# Designing a minibinder for ribosome-binding factor A

An aspartate on a strand stands out in an otherwise mostly helical site on the target, ribosome-binding factor A from Mycoplasmatota. The site also takes in a highly charged helix near the N-terminus and a helix near the C-terminus that displays hydrophobic side chains. The binder is a two-helix protein of 64 residues.

Target sequence: MKSNINVLRREEQIKNLLAQIITYDLNNANIIEPTVVDCKLSNDLSHVKVYLTFAQNSTKGLEAINNAKGYIRKQVARNLDWRKVPELNFELDEVSKEALRIDKILHNIKENN

Starting binder sequence: EIPDVRRQFDREEADFKAYQREKARLLAASGQLSPAQIKRYVDHKIRQFQIARRRYLEAAEAAQ

Predicted complex (target, then binder):
Amino acid sequence: MKSNINVLRREEQIKNLLAQIITYDLNNANIIEPTVVDCKLSNDLSHVKVYLTFAQNSTKGLEAINNAKGYIRKQVARNLDWRKVPELNFELDEVSKEALRIDKILHNIKENN
Amino acid sequence: EIPDVRRQFDREEADFKAYQREKARLLAASGQLSPAQIKRYVDHKIRQFQIARRRYLEAAEAAQ
């Protein structure tokens, strides 16, 4: 219960750091206008899921990010004062887009009933 | 006050969760989505609410 707010604070810290690294520190033609949409840090701080979008070529962009994971984790370690650096798990953010589609489904249900 | 803001947000969060449960019920009854899709949707909405509230509370606490 009390660790939930601390986890959310740490999530924001690592999200902002990852956004800076991914947006500005990677030089790869397949990474096109990346955005870190969300980060979900495990309660024990050992893993973070990083949800990404790209303006183009999302599959190749995600592959390029995964290939750069070691570099990204090293940059996180240099700039984060935590006792251990969480494992990074990169995923495409399909949930935000799907949530908008589901919002439209709900709107149509309420309009027709 | 910070305590008043927290109590208001706790009430708002409970109301928001109840609203998301009602949305889940409507989605399930529609037959258009699997239970897993509905769960991901609800979890997403609740998480976005919690992130926005945390940012607001932290800003209010930093102003103290």
């Amino acid at each position: 219960m009390k660790s939930n707010i601390n986890v959310l604070r740490r999530e924001e810290q690592i999200k902002n750091l990852l956004a800076q690294i991914i947006t500005y520190d990677l030089n790869n033609a397949n990474i096109i206008e990346p955005t870190v949409v969300d980060c979900k840090l495990s309660n024990d701080l050992s893993h973070v899921k990083v949800y990404l979008t790209f303006a183009q070529n999302s599959t190749k962009g995600l592959e390029a990010i995964n290939n750069a994971k070691g570099y990204i984790r090293k940059q996180v370690a240099r700039n984060l004062d935590w006792r251990k650096v969480p494992e990074l798990n990169f995923e495409l953010d399909e949930v935000s887009k799907e949530a908008l589609r589901i919002d439209k489904i709900l709107h149509n249900i309420k309009e027709n009933n | 006050e910070i305590p008043d803001v927290r109590r208001q947000f706790d009430r708002e969060e409970a109301d928001f969760k109840a609203y998301q449960r009602e949305k889940a019920r409507l989605l399930a009854a529609s037959g258009q989505l699997s239970p897993a899709q509905i769960k991901r949707y609800v979890d997403h909405k609740i998480r976005q609410f919690q992130i926005a509230r945390r940012r607001y509370l932290e800003a209010a606490e930093a102003a103290q």

All structures here, and all verdicts on whether binding rises, falls or holds, are computed rather than measured. Each trial makes replacements in the running best, which is initially the starting binder.

## Trial 1

What happens to binding if we go with R55Y?

Prediction: It gets weaker. On binder helix 2, R55 forms a salt bridge with target E12, though it also lies near the like charge of target K15. The tyrosine variant cannot be placed reliably, so the lost charge pair is only a possible cause. R55 stays.

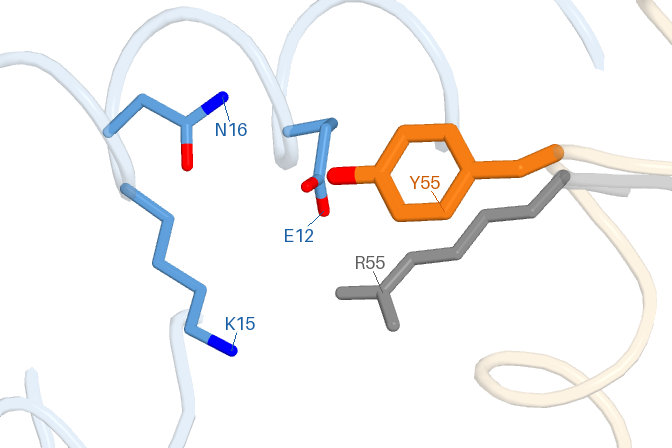
R55Y is laid onto the earlier pose near target E12, K15 and N16, with the old side chain gray, the new one orange and target residues blue. These views use one predicted model apiece and draw its polar contacts as dashes; a bond that most other predictions lack is treated as absent in the text.

## Trial 2

If R40W were made, would you call the result a stronger or weaker binder?

Prediction: Weaker. Binder R40, on helix 2, only grazes target V95, and the tryptophan variant has no dependable pose. So slight a contact does not explain the loss. R40 is retained.

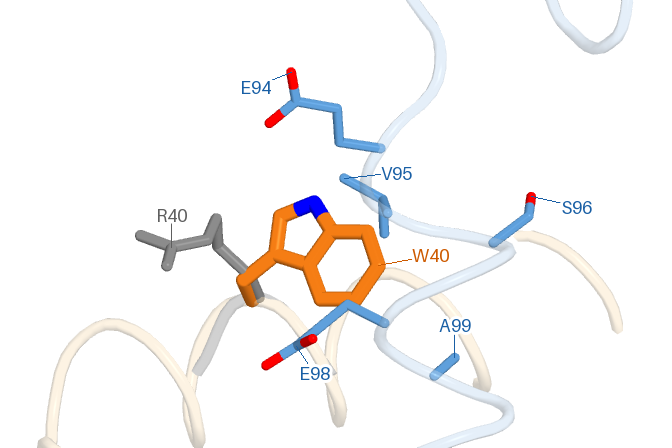
R40W is overlaid on the earlier pose near target V95, E98 and A99.

## Trial 3

Is binding to the target enhanced by K23N together with R53S?

Prediction: Yes, enhanced. On binder helix 1, N23 keeps the lysine's packing against target L106 and adds a hydrogen bond to target K110, which may prefer a neutral amide to another positive charge. Position 53, on helix 2, has no steady contact before or after. Binder Y19 also gains a hydrogen bond to K110, binder L26 packs against that lysine, and binder R54 reaches target I5. Neither replacement can be credited alone, and both are carried forward.

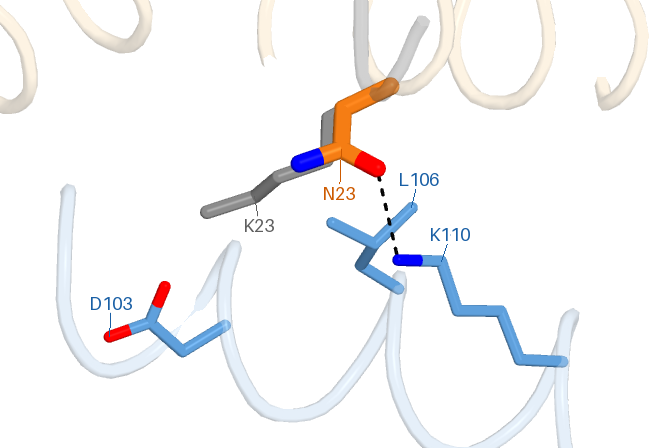
K23N is shown with target D103, L106 and K110.

## Trial 4

What is the likely effect of L27R with L57E?

Prediction: Likely a large loss in binding. Binder L27, on helix 1, rests against target I102 and L106, while binder L57, on helix 2, just brushes target I5. No reliable pose emerges for the variant. A charge forced onto the hydrophobic patch is a plausible cause, though the replacements are not tested separately. Both are dropped.

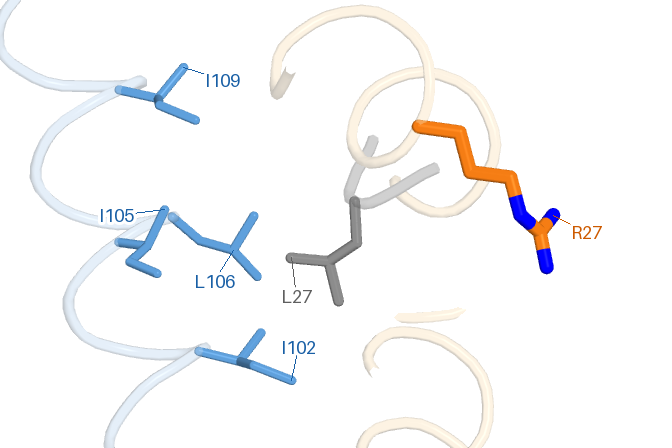
L27R is shown with target I102, I105, L106 and I109.

## Trial 5

What happens to binding with R47P?

Prediction: It gets much weaker. From binder helix 2, R47 forms salt bridges with target E11 and the strand aspartate D38, hydrogen-bonds to the backbone of target C39 and lies against target K40. The variant's placement is uncertain, but proline lacks the charge and donors for those bonds and may also bend the helix. R47 stays.

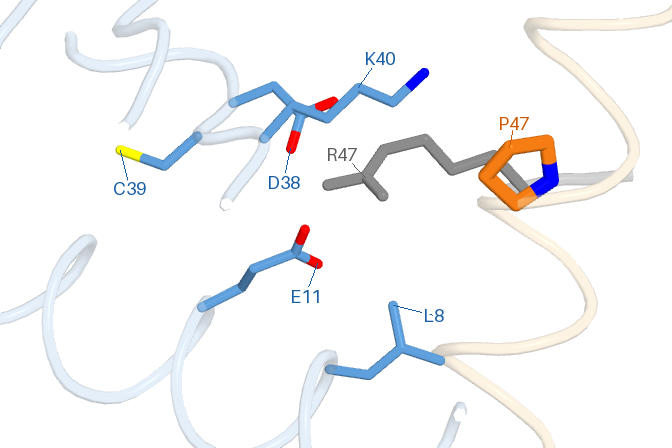
R47P is laid onto the earlier pose beside target E11, D38, C39 and K40.

## Trial 6

Would Q32M make a stronger or weaker binder?

Prediction: Neither; it is comparable to the running best. In the binder's loop, Q32 hardly reaches target I105. Methionine packs against it, and binder L57 settles against target I5, but the added contact brings no clear benefit. Q32 remains.

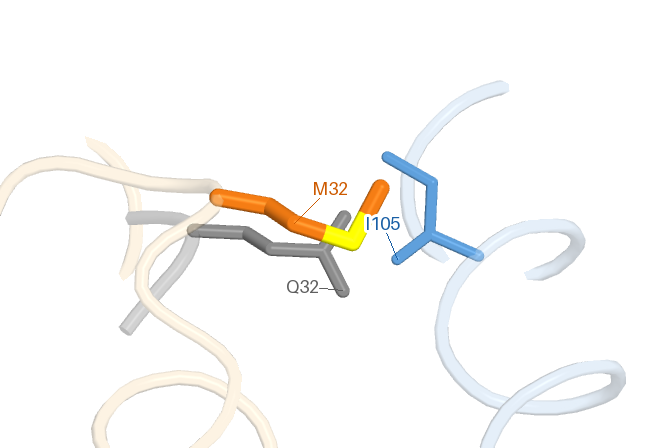
Q32M is shown beside target I105.

## Trial 7

Is binding enhanced by combining E13Y and Y41N?

Prediction: No, it is greatly diminished. Binder E13, on helix 1, has no steady partner on the target. Binder Y41, on helix 2, covers target A99 and I102 and hydrogen-bonds to target D103. Asparagine is probably too short to do both jobs, but the variant yields no trustworthy pose, and E13Y may contribute. Neither is kept.

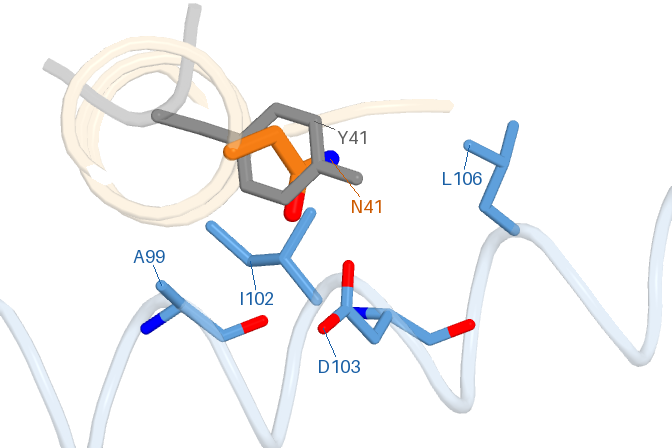
Y41N is overlaid on the earlier pose near target A99, I102, D103 and L106.

## Trial 8

What is the likely effect of R55E plus L57N?

Prediction: Likely a loss in binding. Binder R55 gives up its salt bridge to target E12, and binder L57 its light touch on target I5; neither new residue finds a lasting contact. Binder R54 also leaves I5, and binder R47 sits near the like charge of target K40. Placing a glutamate near E12 may be unfavorable, but either replacement could be responsible. The running best stands.

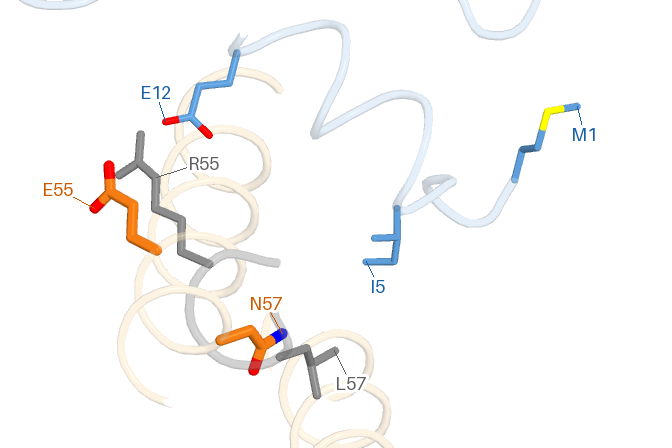
R55E and L57N are shown with target M1, I5 and E12.

## Trial 9

What happens to binding if we go with R54L?

Prediction: It improves. On binder helix 2, R54 lies against target I5, L8 and R9 and forms a salt bridge with target E12. Leucine keeps the packing without the bridge, suggesting that this spot mainly rewards a nonpolar surface. Binder E61 gains a salt bridge to target R9, and binder Y41 adds packing against target D103. R54L joins the running best.

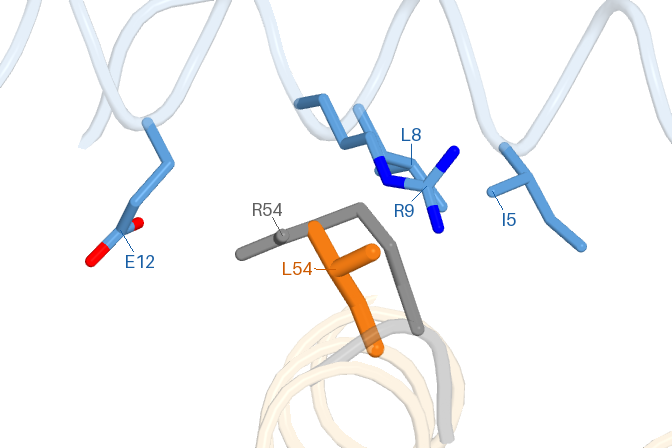
R54L is shown among target I5, L8, R9 and E12.

## Trial 10

If R40N were made, would the binder be stronger or weaker?

Prediction: Weaker. In the running best, binder R40 now forms a salt bridge with target E98. The shorter, neutral asparagine makes no steady contact, and a new hydrogen bond from binder Q37 to E98 apparently does not compensate. R40 stays.

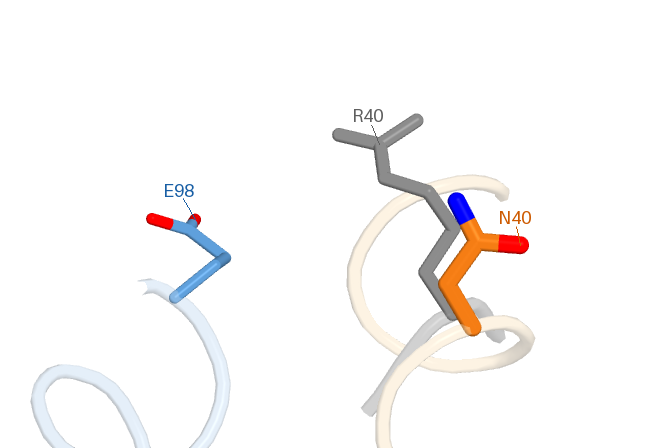
R40N is shown beside target E98.

## Trial 11

Is binding to the target enhanced by the R47Y variant?

Prediction: No, it is sharply diminished. Tyrosine still touches target K40 and hydrogen-bonds to the target's C39 backbone, but the salt bridges to target E11 and D38 become hydrogen bonds. With the same partners still engaged, the missing positive charge is the likely cost. Binder R40 also loses its bridge to target E98, which bonds to binder Q37 instead, and binder Y41 loses packing against target D103. R47 is retained.

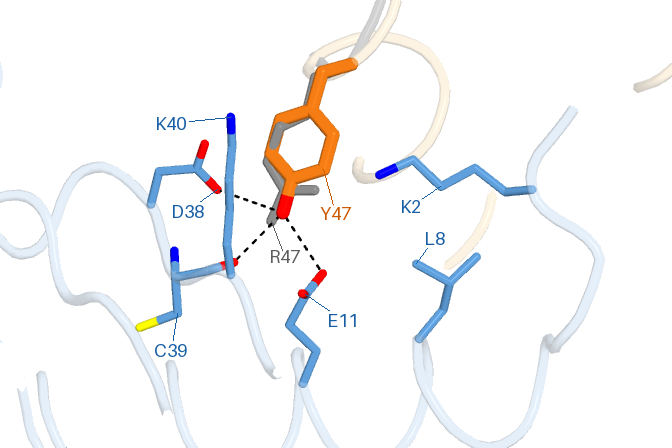
R47Y is shown with target E11, D38, C39 and K40.

## Trial 12

What is the likely effect of R6D?

Prediction: Likely no real change. Binder R6, on helix 1, has no persistent target contact. Aspartate lies against target K2, and binder Q50 picks up target L8, yet these additions seem to count for little. The replacement is not adopted.

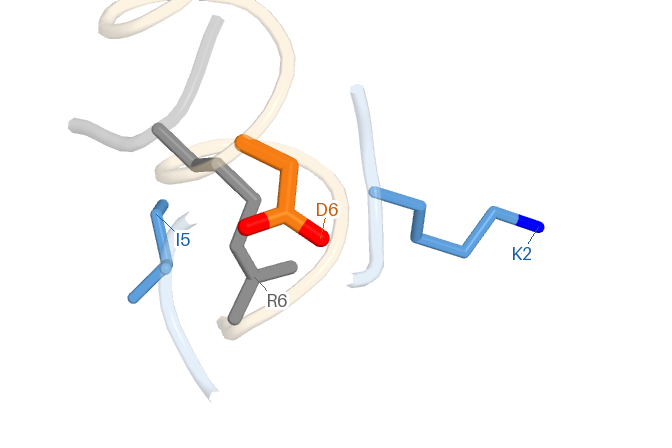
R6D is shown near target K2 and I5, with the old binder laid onto the new pose.

## Trial 13

What happens to binding with R47W?

Prediction: It gets far weaker. Tryptophan packs against target E11, C39 and K40 and hydrogen-bonds to E11, but the arginine's salt bridges and backbone hydrogen bond are gone. Packing is also lost between binder Y41 and target D103, and between binder H44 and target A99. As with tyrosine, bulk appears to be no substitute for charge. R47 stays.

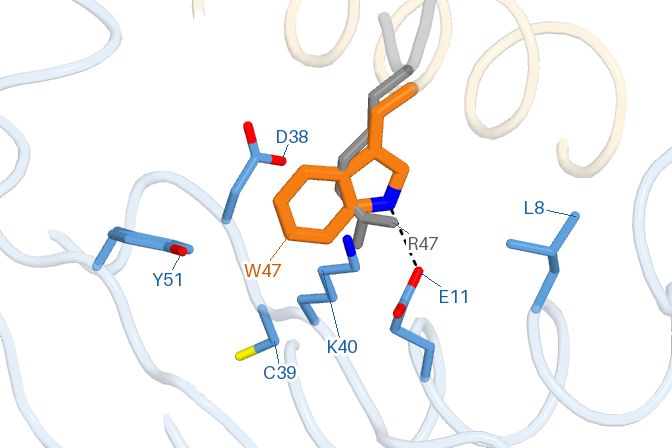
R47W is shown among target E11, D38, C39, K40 and Y51.

## Trial 14

Would you call the Y41I variant a stronger or weaker binder?

Prediction: Much weaker. Isoleucine preserves the packing against target A99 and I102 but loses both the packing and the hydrogen bond with target D103. Contacts from binder helix 1 rearrange around target L106, I109 and K110, and binder R40 loses its bridge to target E98. Hydrophobicity alone seems insufficient here, where tyrosine also offers reach and a hydroxyl. Y41 remains.

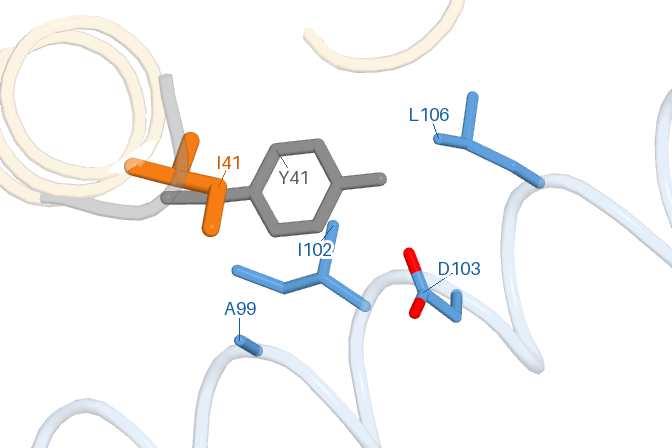
Y41I is shown with target A99, I102, D103 and L106.

## Trial 15

Does R6L enhance binding to the target?

Prediction: Yes, it does. Neither arginine nor leucine at binder position 6 touches the target steadily, so the contacts do not explain the gain. R6L is carried forward.

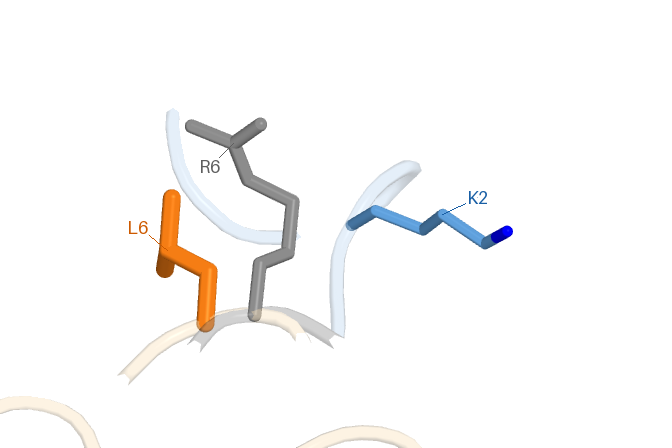
R6L is shown with target K2.

## Trial 16

What is the likely effect of F9L?

Prediction: Likely a gain in binding. Binder position 9, on helix 1, is off the interface with either side chain. Binder R55 loses its salt bridge to target E12, and binder E58 ends up near that same negative charge; neither shift accounts for an improvement. F9L enters the running best.

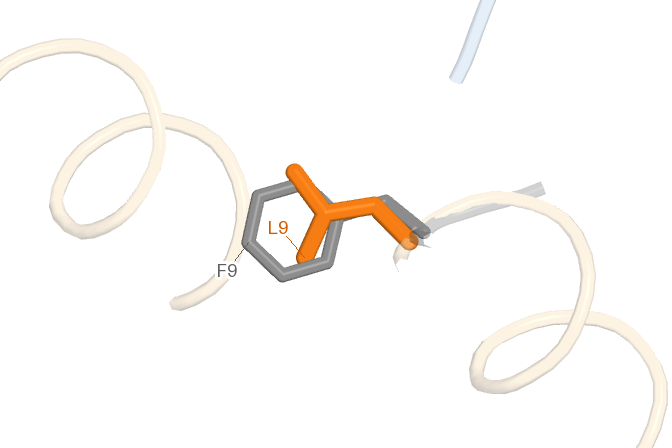
F9L is shown with no target residue close enough to draw.

## Trial 17

What happens to binding if we go with E58M?

Prediction: Nothing really; it is roughly unchanged. On binder helix 2, methionine exchanges the glutamate's like-charge encounter with target E12 for packing, and binder R55 regains its salt bridge there. The chemistry looks more comfortable but yields no clear advantage, so E58 stays.

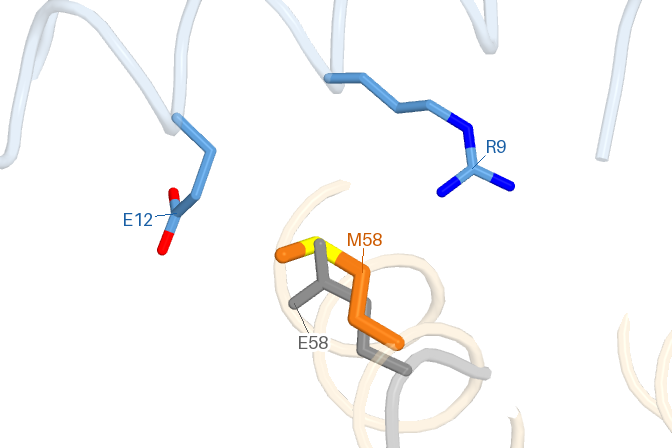
E58M is shown beside target R9 and E12.

## The resulting design

The overall best is the design from trial 16, which carries R6L, F9L, K23N, R53S and R54L. It is predicted to bind far better than the starting binder, and its interface is modelled with confidence.

Final binder sequence: EIPDVLRQLDREEADFKAYQRENARLLAASGQLSPAQIKRYVDHKIRQFQIASLRYLEAAEAAQ

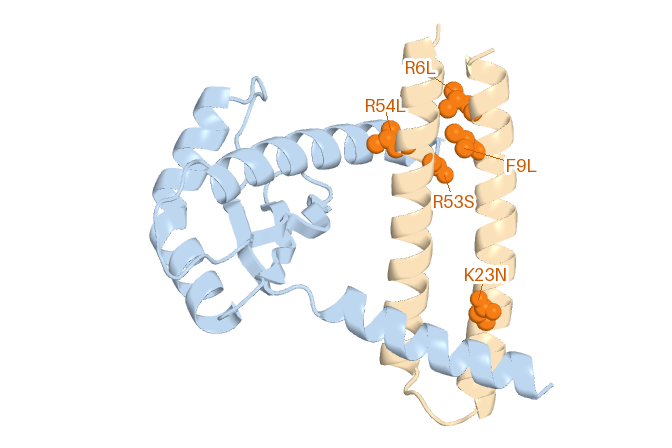
The final complex is shown with the target pale blue, the binder pale orange and the side chains that differ from the start as orange spheres.

## What this target wants from a binder

The predictions most clearly favor arginine at binder position 47, meeting target E11, D38 and the C39 backbone, and tyrosine at 41, covering target A99 and I102 while bonding to D103. Proline or an aromatic residue at 47, or isoleucine at 41, is expected to cost a great deal.

Around these anchors, they favor leucine at binder position 54, against target L8 and R9, and arginine over tryptophan or asparagine at 40. Evidence from paired replacements is less certain, but it supports leucine at 27 against target I102 and L106, and a neutral hydrogen-bonding residue at 23 near target K110. It also cautions against a charge at 27 or a polar residue at 57. Arginine fares better than tyrosine at 55, although its salt bridge appears dispensable.

Leucines at binder positions 6 and 9 are favored for reasons the contacts leave open. Added packing at 6, 32 or 58 leaves predicted binding about the same, so a new contact alone is no reason to expect a stronger binder.